The site on this SCP-2 sterol transfer family protein from Collinsella posed a problem of mixed chemistry: a helical binder had to cover exposed aromatic and aliphatic side chains while accommodating the charged and polar groups around them. None of these binders was made or assayed, and all structures and binding effects are predictions.

Target sequence: MRELFDARAVLFQSEDEGESLCIECAATREGGLAVLQESDGPLTLWCFEESPHRIETEVAPEDMGALLVHFRADNAGMLPAMLRMRFTGHESGQRIRRMLRGLQVPYRVYENAPVR

Starting binder, 75 residues: ESPSDRLRRILLKEFMKPLPTGVAIDKRVAGTVQARVDAGMTREDAEAMPDVQKVMIPISKLRRWARRVFFGSDN

The predicted pose of the binder on its target:
Amino acid sequence: MRELFDARAVLFQSEDEGESLCIECAATREGGLAVLQESDGPLTLWCFEESPHRIETEVAPEDMGALLVHFRADNAGMLPAMLRMRFTGHESGQRIRRMLRGLQVPYRVYENAPVR
Amino acid sequence: ESPSDRLRRILLKEFMKPLPTGVAIDKRVAGTVQARVDAGMTREDAEAMPDVQKVMIPISKLRRWARRVFFGSDN
């Protein structure tokens, strides 16, 4: 429970039937936010034809204003712990993206190219 | 554990046992016999059409659905 200046938090982690999924968020050094989802296993391999697979959501530091206001946070480093309190479960990444859209906060998603 | 997380675990167990190459589903066939004729089908064919038909969902559509449901991926 030592989160002083630790600008990251795990939102969801599971391992079941040889399939793992981890969702983690962190403040970036530049003052933005990143949410990283990584999965590994047979379902991942079937779905994406690659395993492990990564999905990353990023909010640039210049776009953080409305998000910080929404959480009443002084800086991005406070957000991971606050997000962990609100977002749990395998849908955490998409629920955060839904929140960002509702707040009109721009974000980018980086993901390996989908298979054809 | 949330209801959504429990559902995911159940689907993982059922989904992983046979990895599908395609899925047959029942689809309710729309319209009355007369509506089918009006759309260009012969009356004989319109009358022979069952109310429910099996259709195949291509593996690519099933994979896209699974990516969305299990991982939140829109790709």
């Amino acid at each position: 429970m030592r989160e002083l200046f630790d600008a990251r938090a795990v939102l969801f982690q599971s391992e079941d039937e040889g399939e793992s999924l981890c969702i983690e968020c962190a403040a970036t050094r530049e003052g933005g936010l990143a949410v990283l989802q990584e999965s590994d296993g047979p379902l991942t391999l079937w779905c994406f034809e690659e395993s492990p697979h990564r999905i990353e959501t990023e909010v640039a530091p210049e776009d953080m204003g409305a998000l910080l206001v929404h959480f009443r946070a002084d800086n991005a480093g406070m957000l991971p712990a606050m997000l962990r309190m609100r977002f749990t479960g395998h849908e955490s990444g998409q629920r955060i993206r839904r929140m960002l859209r509702g707040l009109q906060v721009p974000y980018r998603v980086y993901e390996n190219a989908p298979v054809r | 554990e949330s209801p959504s997380d429990r559902l995911r675990r159940i689907l993982l167990k059922e989904f992983m046992k046979p990895l599908p190459t395609g899925v047959a589903i029942d689809k309710r066939v729309a319209g009355t016999v007369q509506a089918r004729v009006d759309a260009g089908m012969t009356r004989e064919d319109a009358e022979a059409m069952p109310d429910v038909q099996k259709v195949m969902i291509p593996i690519s559509k099933l994979r896209r659905w699974a990516r969305r449901v299990f991982f939140g991926s829109d790709n």

The binder's first and third helices lay against the target's Leu43, Trp46, Cys47 and Phe48. Its N-terminal end met the target's His90 and Glu91, and its tail reached Glu111. Each round made replacements in the baseline, the best binder so far.

The first round changed Ser4 to His and Leu62 to Trp. The serine had hydrogen-bonded to the target's Glu91, and the leucine had rested on its Trp46. The variant was predicted to lose affinity. It gave no reliable pose, so crowding by either larger side chain remained only a guess.

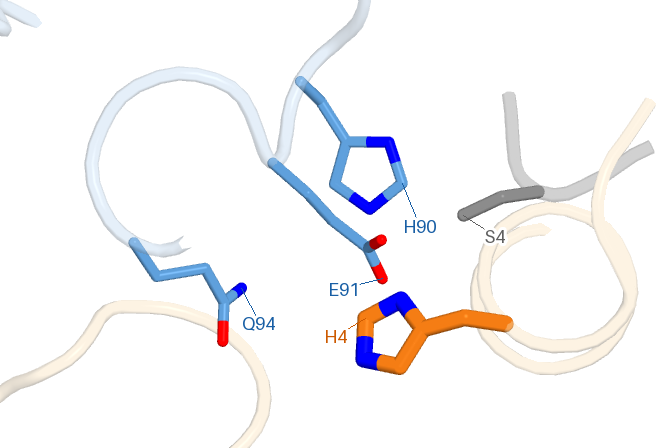
Ser4 to His, overlaid on the earlier pose, with the old side chain gray, the new one orange and the target's His90, Glu91 and Gln94 blue. In every panel, a dashed line is a polar contact in that particular model; some don't hold up in repeat predictions, and the text doesn't count them.

Round two changed Val69 to Phe, where the third helix had only grazed the target's His90. Affinity was estimated to be higher than the baseline's. The new ring lay against His90 and the residue's backbone hydrogen-bonded to it, while the binder's Arg8 picked up the target's Phe12. The larger side chain probably filled space that valine could not. Phe69 was carried forward.

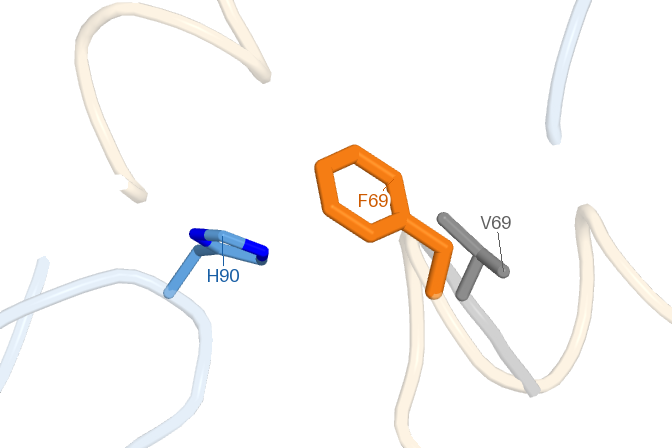
Val69 to Phe beside the target's His90.

Round three paired Arg68 to Tyr with Phe71 to Met. The arginine had brushed the target's Gln94, while the phenylalanine had nestled among its Ser39, Leu43, Thr44, Cys47 and Phe48. The pair was predicted to underperform the baseline. Tyr68 gained packing and a backbone hydrogen bond with Gln94, but Met71 no longer touched Cys47. A flexible chain may have filled this pocket less well than a ring, though either replacement could have been responsible.

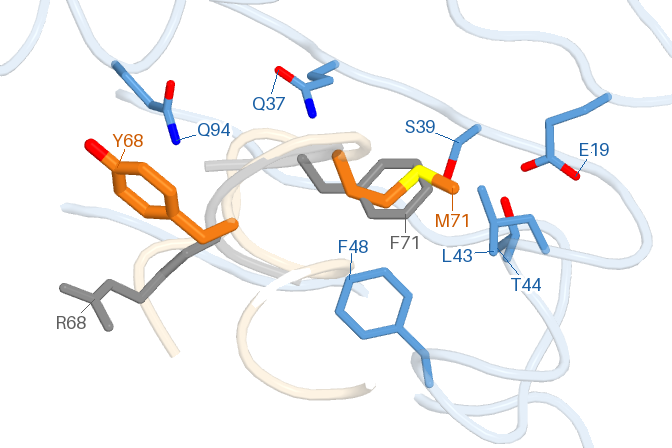
Phe71 to Met and Arg68 to Tyr, with target residues including Leu43, Phe48 and Gln94.

Round four changed Pro18 to Ile and Asp74 to Glu, neither of which had held a steady contact. The variant gained affinity in the prediction. Ile18 stayed clear of the target and Glu74 just reached its Arg101, but the binder's Leu19 now also met the target's Pro42 and Leu43. Removing a proline may have regularized the first helix, although the two effects were not separated. Both entered the baseline.

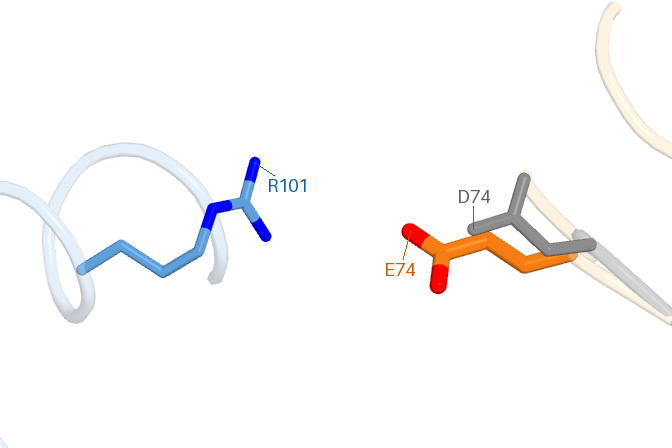
Asp74 to Glu near the target's Arg101.

Round five changed Asp5 to Lys and Leu12 to Met. The aspartate had hydrogen-bonded to the side chain and backbone of the target's His90, and the leucine had lain against its Asp16, Glu17, Glu19 and Leu43. Estimated affinity fell far below the baseline's. Met12 kept the same neighbors, whereas Lys5 held no steady contact. The loss of an acceptor for His90 was the likelier cause, and new salt bridges from the binder's Glu74 did not make up the deficit.

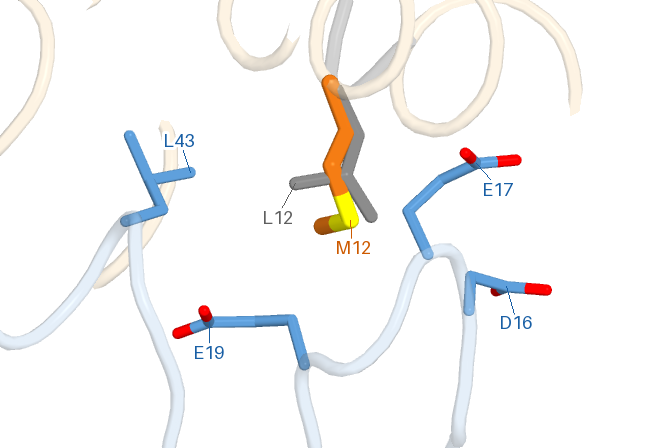
Leu12 to Met among the target's Asp16, Glu17, Glu19 and Leu43.

Round six changed Arg8 to Tyr. The arginine had stretched along the target's Phe12 and His90 and hydrogen-bonded to its Ser14. The variant was predicted to roughly match the baseline and was not adopted. Tyrosine kept the packing, added the target's Leu21 and gave up the Ser14 bond, which looked like an even trade.

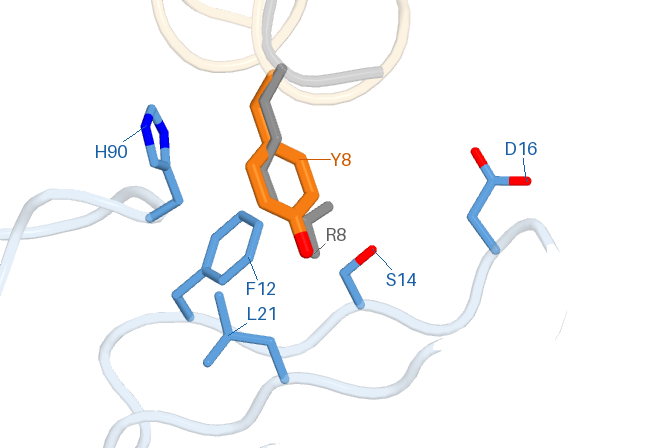
Arg8 to Tyr near the target's Phe12, Ser14, Leu21 and His90.

Round seven combined Leu62 to Phe, at the contact with the target's Trp46, and Phe69 to Met, at the backbone bond to its His90. The modelled loss of affinity was large. Both interactions survived, although the binder's Arg8 lost its bond to the target's Ser14. These small shifts did not explain so large a drop.

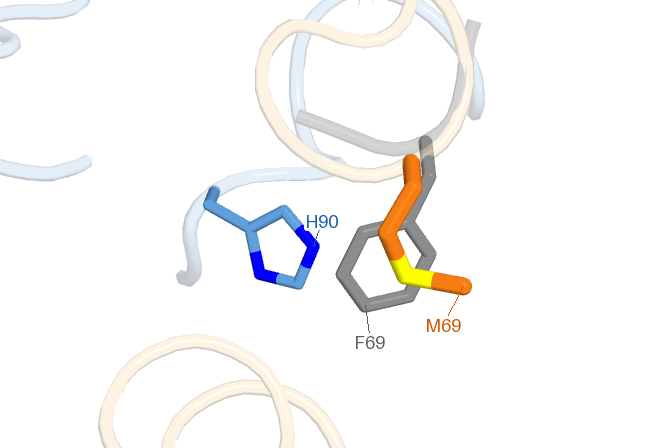
Phe69 to Met beside the target's His90.

Round eight changed Arg8 to Gly and Phe71 to Tyr. The first had touched the target's Phe12, Ser14 and His90, and the second had filled the pocket by its Leu43 and Phe48. Affinity was estimated to be much lower than the baseline's. Gly8 made no lasting contact, and Tyr71 hydrogen-bonded to the target's Glu19 and Thr44 but lost Leu43. Glycine may also have weakened the helix, and the hydroxyl's own effect remained unknown.

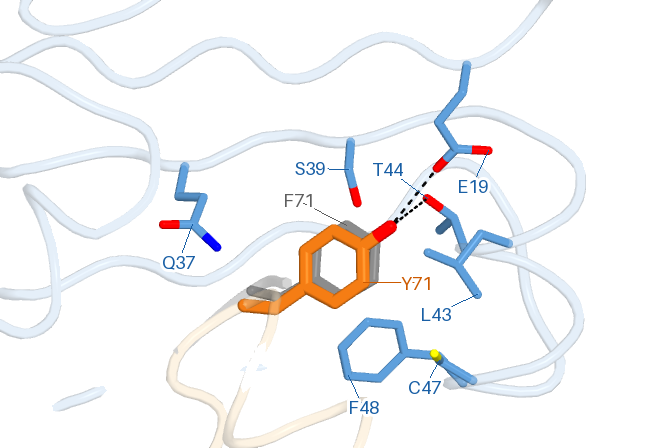
Phe71 to Tyr among target residues including Glu19, Leu43, Thr44 and Phe48.

Round nine changed Arg8 to Leu, again beside the target's His90, and Glu74 to Leu, which had only skimmed its Arg101. The pair was predicted to fall far short of the baseline. No dependable pose emerged, leaving no contacts to interpret. Both replacements had put purely hydrocarbon side chains near polar target groups, a possible mismatch.

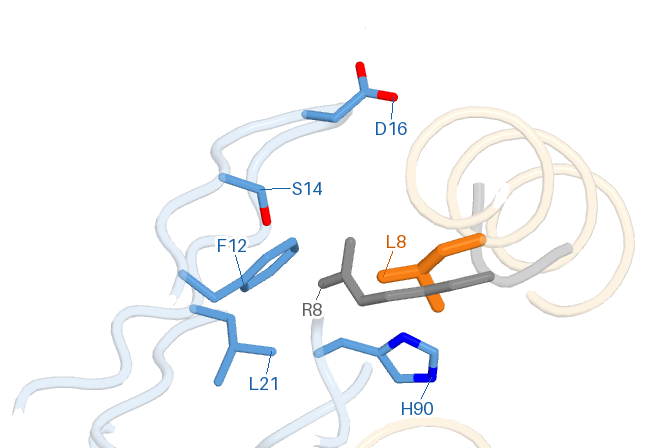
Arg8 to Leu with the target's Phe12, Ser14, Asp16, Leu21 and His90.

Round ten changed Ile59 to Val, at a faint contact with the target's Trp46, and Phe69 to Lys, beside its His90. The variant lost much of its predicted affinity. Val59 behaved like isoleucine, but Lys69 lost the backbone bond to His90, and the binder's Ser4 let go of the target's Glu91. This pointed to the lysine as the likelier cause, perhaps by loosening that end of the interface.

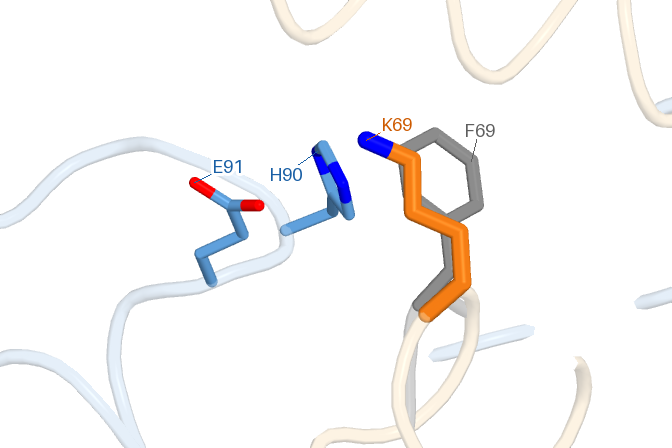
Phe69 to Lys near the target's His90 and Glu91.

Round eleven changed Arg8 to Ala alone, at the contact with the target's Phe12, Ser14 and His90. Estimated affinity was far lower than the baseline's. Alanine reached none of them, and the binder's Leu12 and Phe15 also shed contacts. Since alanine favors helices and uncharged tyrosine had been tolerated, the loss probably reflected missing reach more than helix stability or charge.

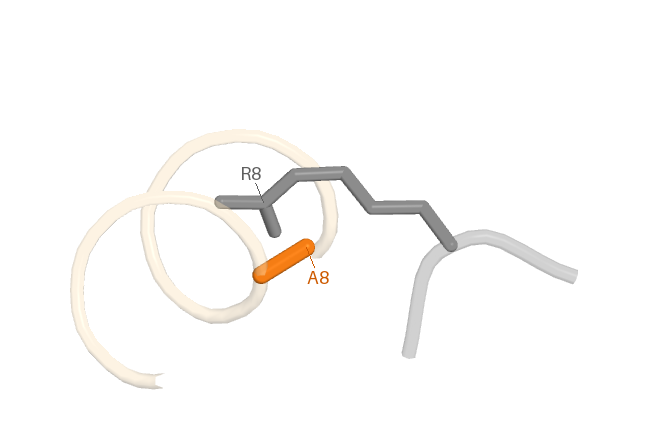
Arg8 to Ala, with the old binder overlaid on the new pose and no target residue close enough to draw.

Round twelve changed Leu19 to Ile, where the binder had covered the target's Pro42, Leu43 and Trp46. The variant was expected to perform about as well as the baseline, which stayed in place. Isoleucine lost Pro42 but retained the others, suggesting that this patch accepted either branching pattern.

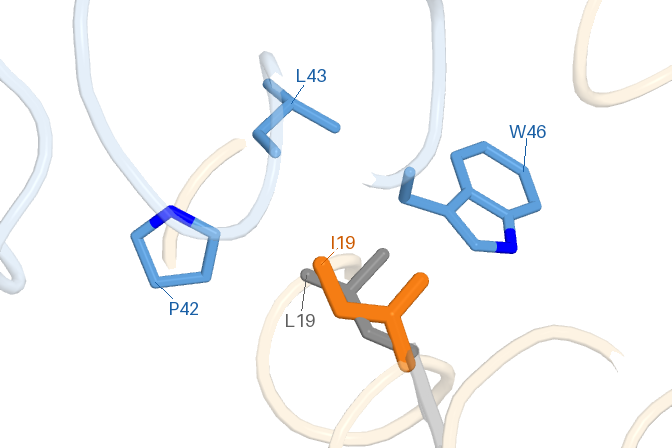
Leu19 to Ile against the target's Pro42, Leu43 and Trp46.

Round thirteen changed Asp5 to Glu and Gly72 to Asn. The aspartate had bonded to the target's His90, and the glycine's backbone to its Arg97. The variant roughly kept its predicted affinity and was set aside. Both sets of bonds persisted, and Asn72 added hydrogen bonds to the target's Gln37, Gln94 and His90 backbone. Glu5, however, came close to the target's like-charged Glu91. That repulsion, or the cost of stripping water from polar groups, may have cancelled any gain.

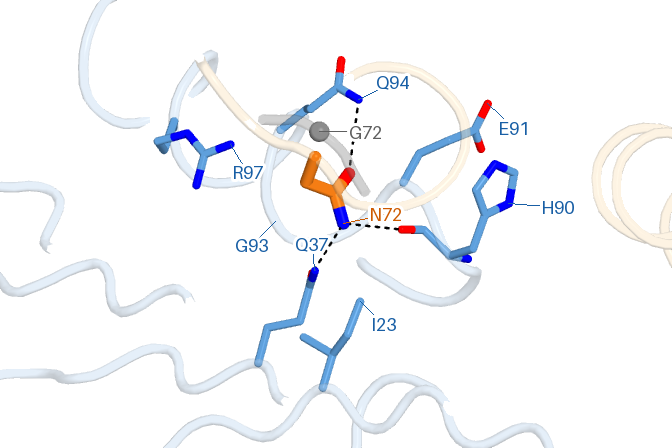
Gly72 to Asn among target residues including Gln37, His90, Gln94 and Arg97.

Round fourteen changed Arg8 to Lys and Asp26 to Glu. The arginine had engaged the target's Phe12, Ser14 and His90, while the aspartate had no stable partner. Affinity was estimated to exceed the baseline's. Lys8 kept Ser14 and His90, and Glu26 formed a hydrogen bond with the target's Trp46 and a salt bridge with its Arg116. The extra methylene plausibly brought the acid within range, though it was never tried alone. Both replacements were kept.

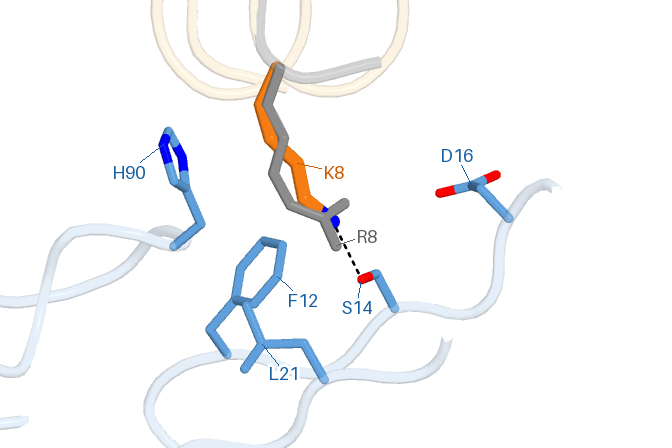
Arg8 to Lys near the target's Phe12, Ser14 and His90.

Round fifteen changed Ile59 to Pro and Arg63 to Ala. The isoleucine had grazed the target's Trp46. The arginine had bonded to that residue's backbone and lain across it and Cys47, despite the target's positive Arg116 nearby. The pair was predicted to underperform the baseline by a wide margin. Ala63 kept only its Trp46 packing, Pro59 had no steady contact, and the binder's Glu26 lost its partners. The missing bonds and a proline distorting the third helix could both have contributed.

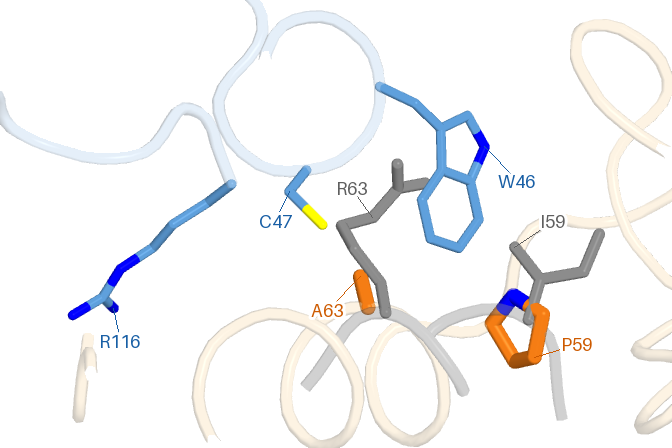
Arg63 to Ala and Ile59 to Pro near the target's Trp46, Cys47 and Arg116.

Round sixteen changed Ile59 to Tyr, at the edge of the target's Trp46, and Phe71 to Val, in the pocket by its Phe48. The variant lost affinity in the model. Tyr59 stacked against Trp46 and hydrogen-bonded to it, but the binder's Glu26 and Arg63 lost their own bonds there. Val71 no longer reached the target's Leu43, Thr44 or Cys47. An underfilled pocket and competition around Trp46 were both plausible causes.

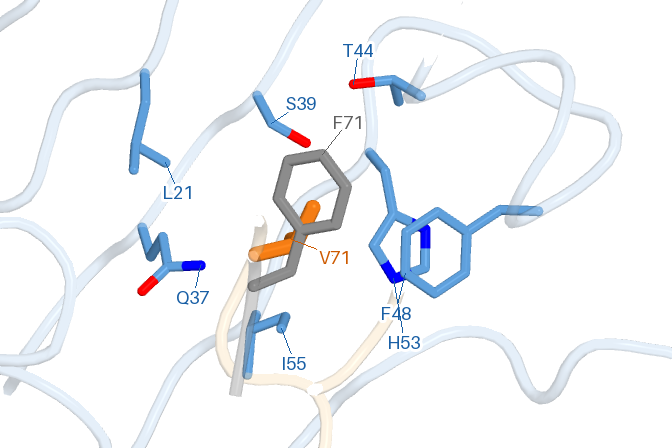
Phe71 to Val with target residues including Ser39, Thr44 and Phe48.

Round seventeen changed Val23 to Trp, where the first helix had only brushed the target's Trp46. Affinity was estimated to be close to the baseline's, and valine stayed. The new ring lay on the target's Leu45 and Trp46, but the binder's Phe15 lost Trp46, so packing may have been redistributed more than increased.

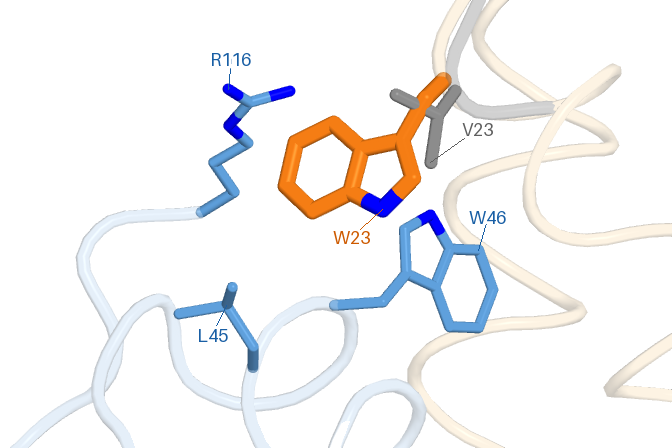
Val23 to Trp near the target's Leu45, Trp46 and Arg116.

Round eighteen changed Asn75 to His. This terminal residue had hydrogen-bonded to the target's Glu111 and touched its Pro114. The variant was predicted to be about level with the baseline and was not retained. Histidine exchanged the bond for packing along the target's Glu111, Ala113 and Pro114, apparently at little cost or benefit.

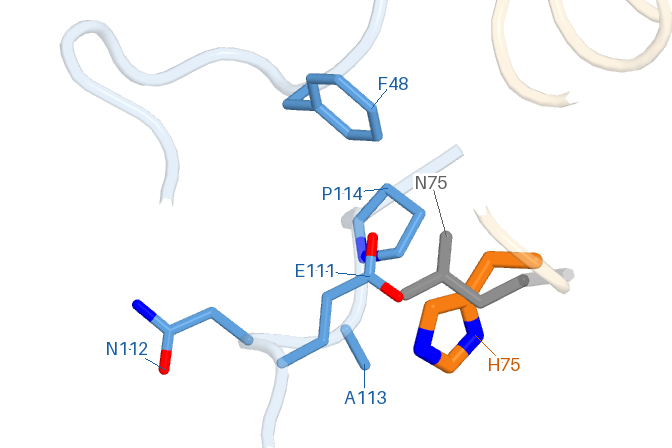
Asn75 to His beside the target's Glu111, Ala113 and Pro114.

The best design was therefore the one from round fourteen, carrying Arg8 to Lys, Pro18 to Ile, Asp26 to Glu, Val69 to Phe and Asp74 to Glu. It was predicted to bind far better than the starting binder, with a confidently modelled interface.

Final binder: ESPSDRLKRILLKEFMKILPTGVAIEKRVAGTVQARVDAGMTREDAEAMPDVQKVMIPISKLRRWARRFFFGSEN

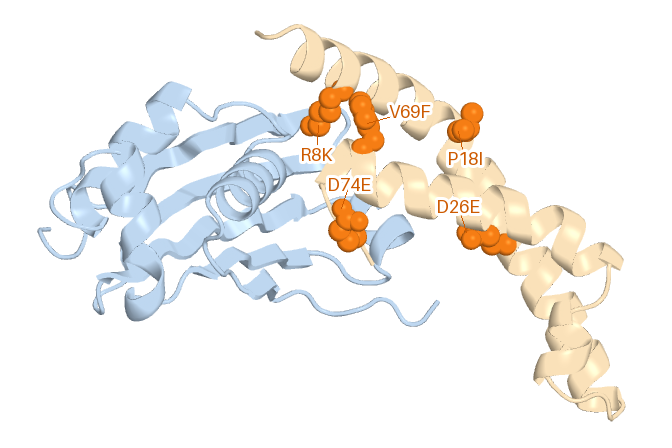
The final complex, with the target pale blue, the binder pale orange and the side chains that differ from the start as orange spheres.

Overall, the predictions favored a nonpolar core with polar anchors at its edges. The binder's Phe15, Leu19, Leu62 and Phe70 covered the target's Leu43 and Trp46, and its Phe71 filled the pocket by Cys47 and Phe48. Near the target's His90, the binder did best with an acid at position 5, phenylalanine at 69 and a long, polar-tipped side chain at 8, whether lysine, arginine or tyrosine. Around the target's Trp46, the favored arrangement had the binder's Arg63 bonding to the backbone and its Glu26 reaching Arg116.

The clearest thing to avoid was a very small side chain at binder position 8. Evidence from paired replacements also argued, less firmly, against lysine at 5, aromatics at 62, methionine or lysine at 69, replacing Phe71, and proline at 59 with loss of Arg63. Extra contacts at binder positions 23, 72 and 75 brought no clear predicted gain.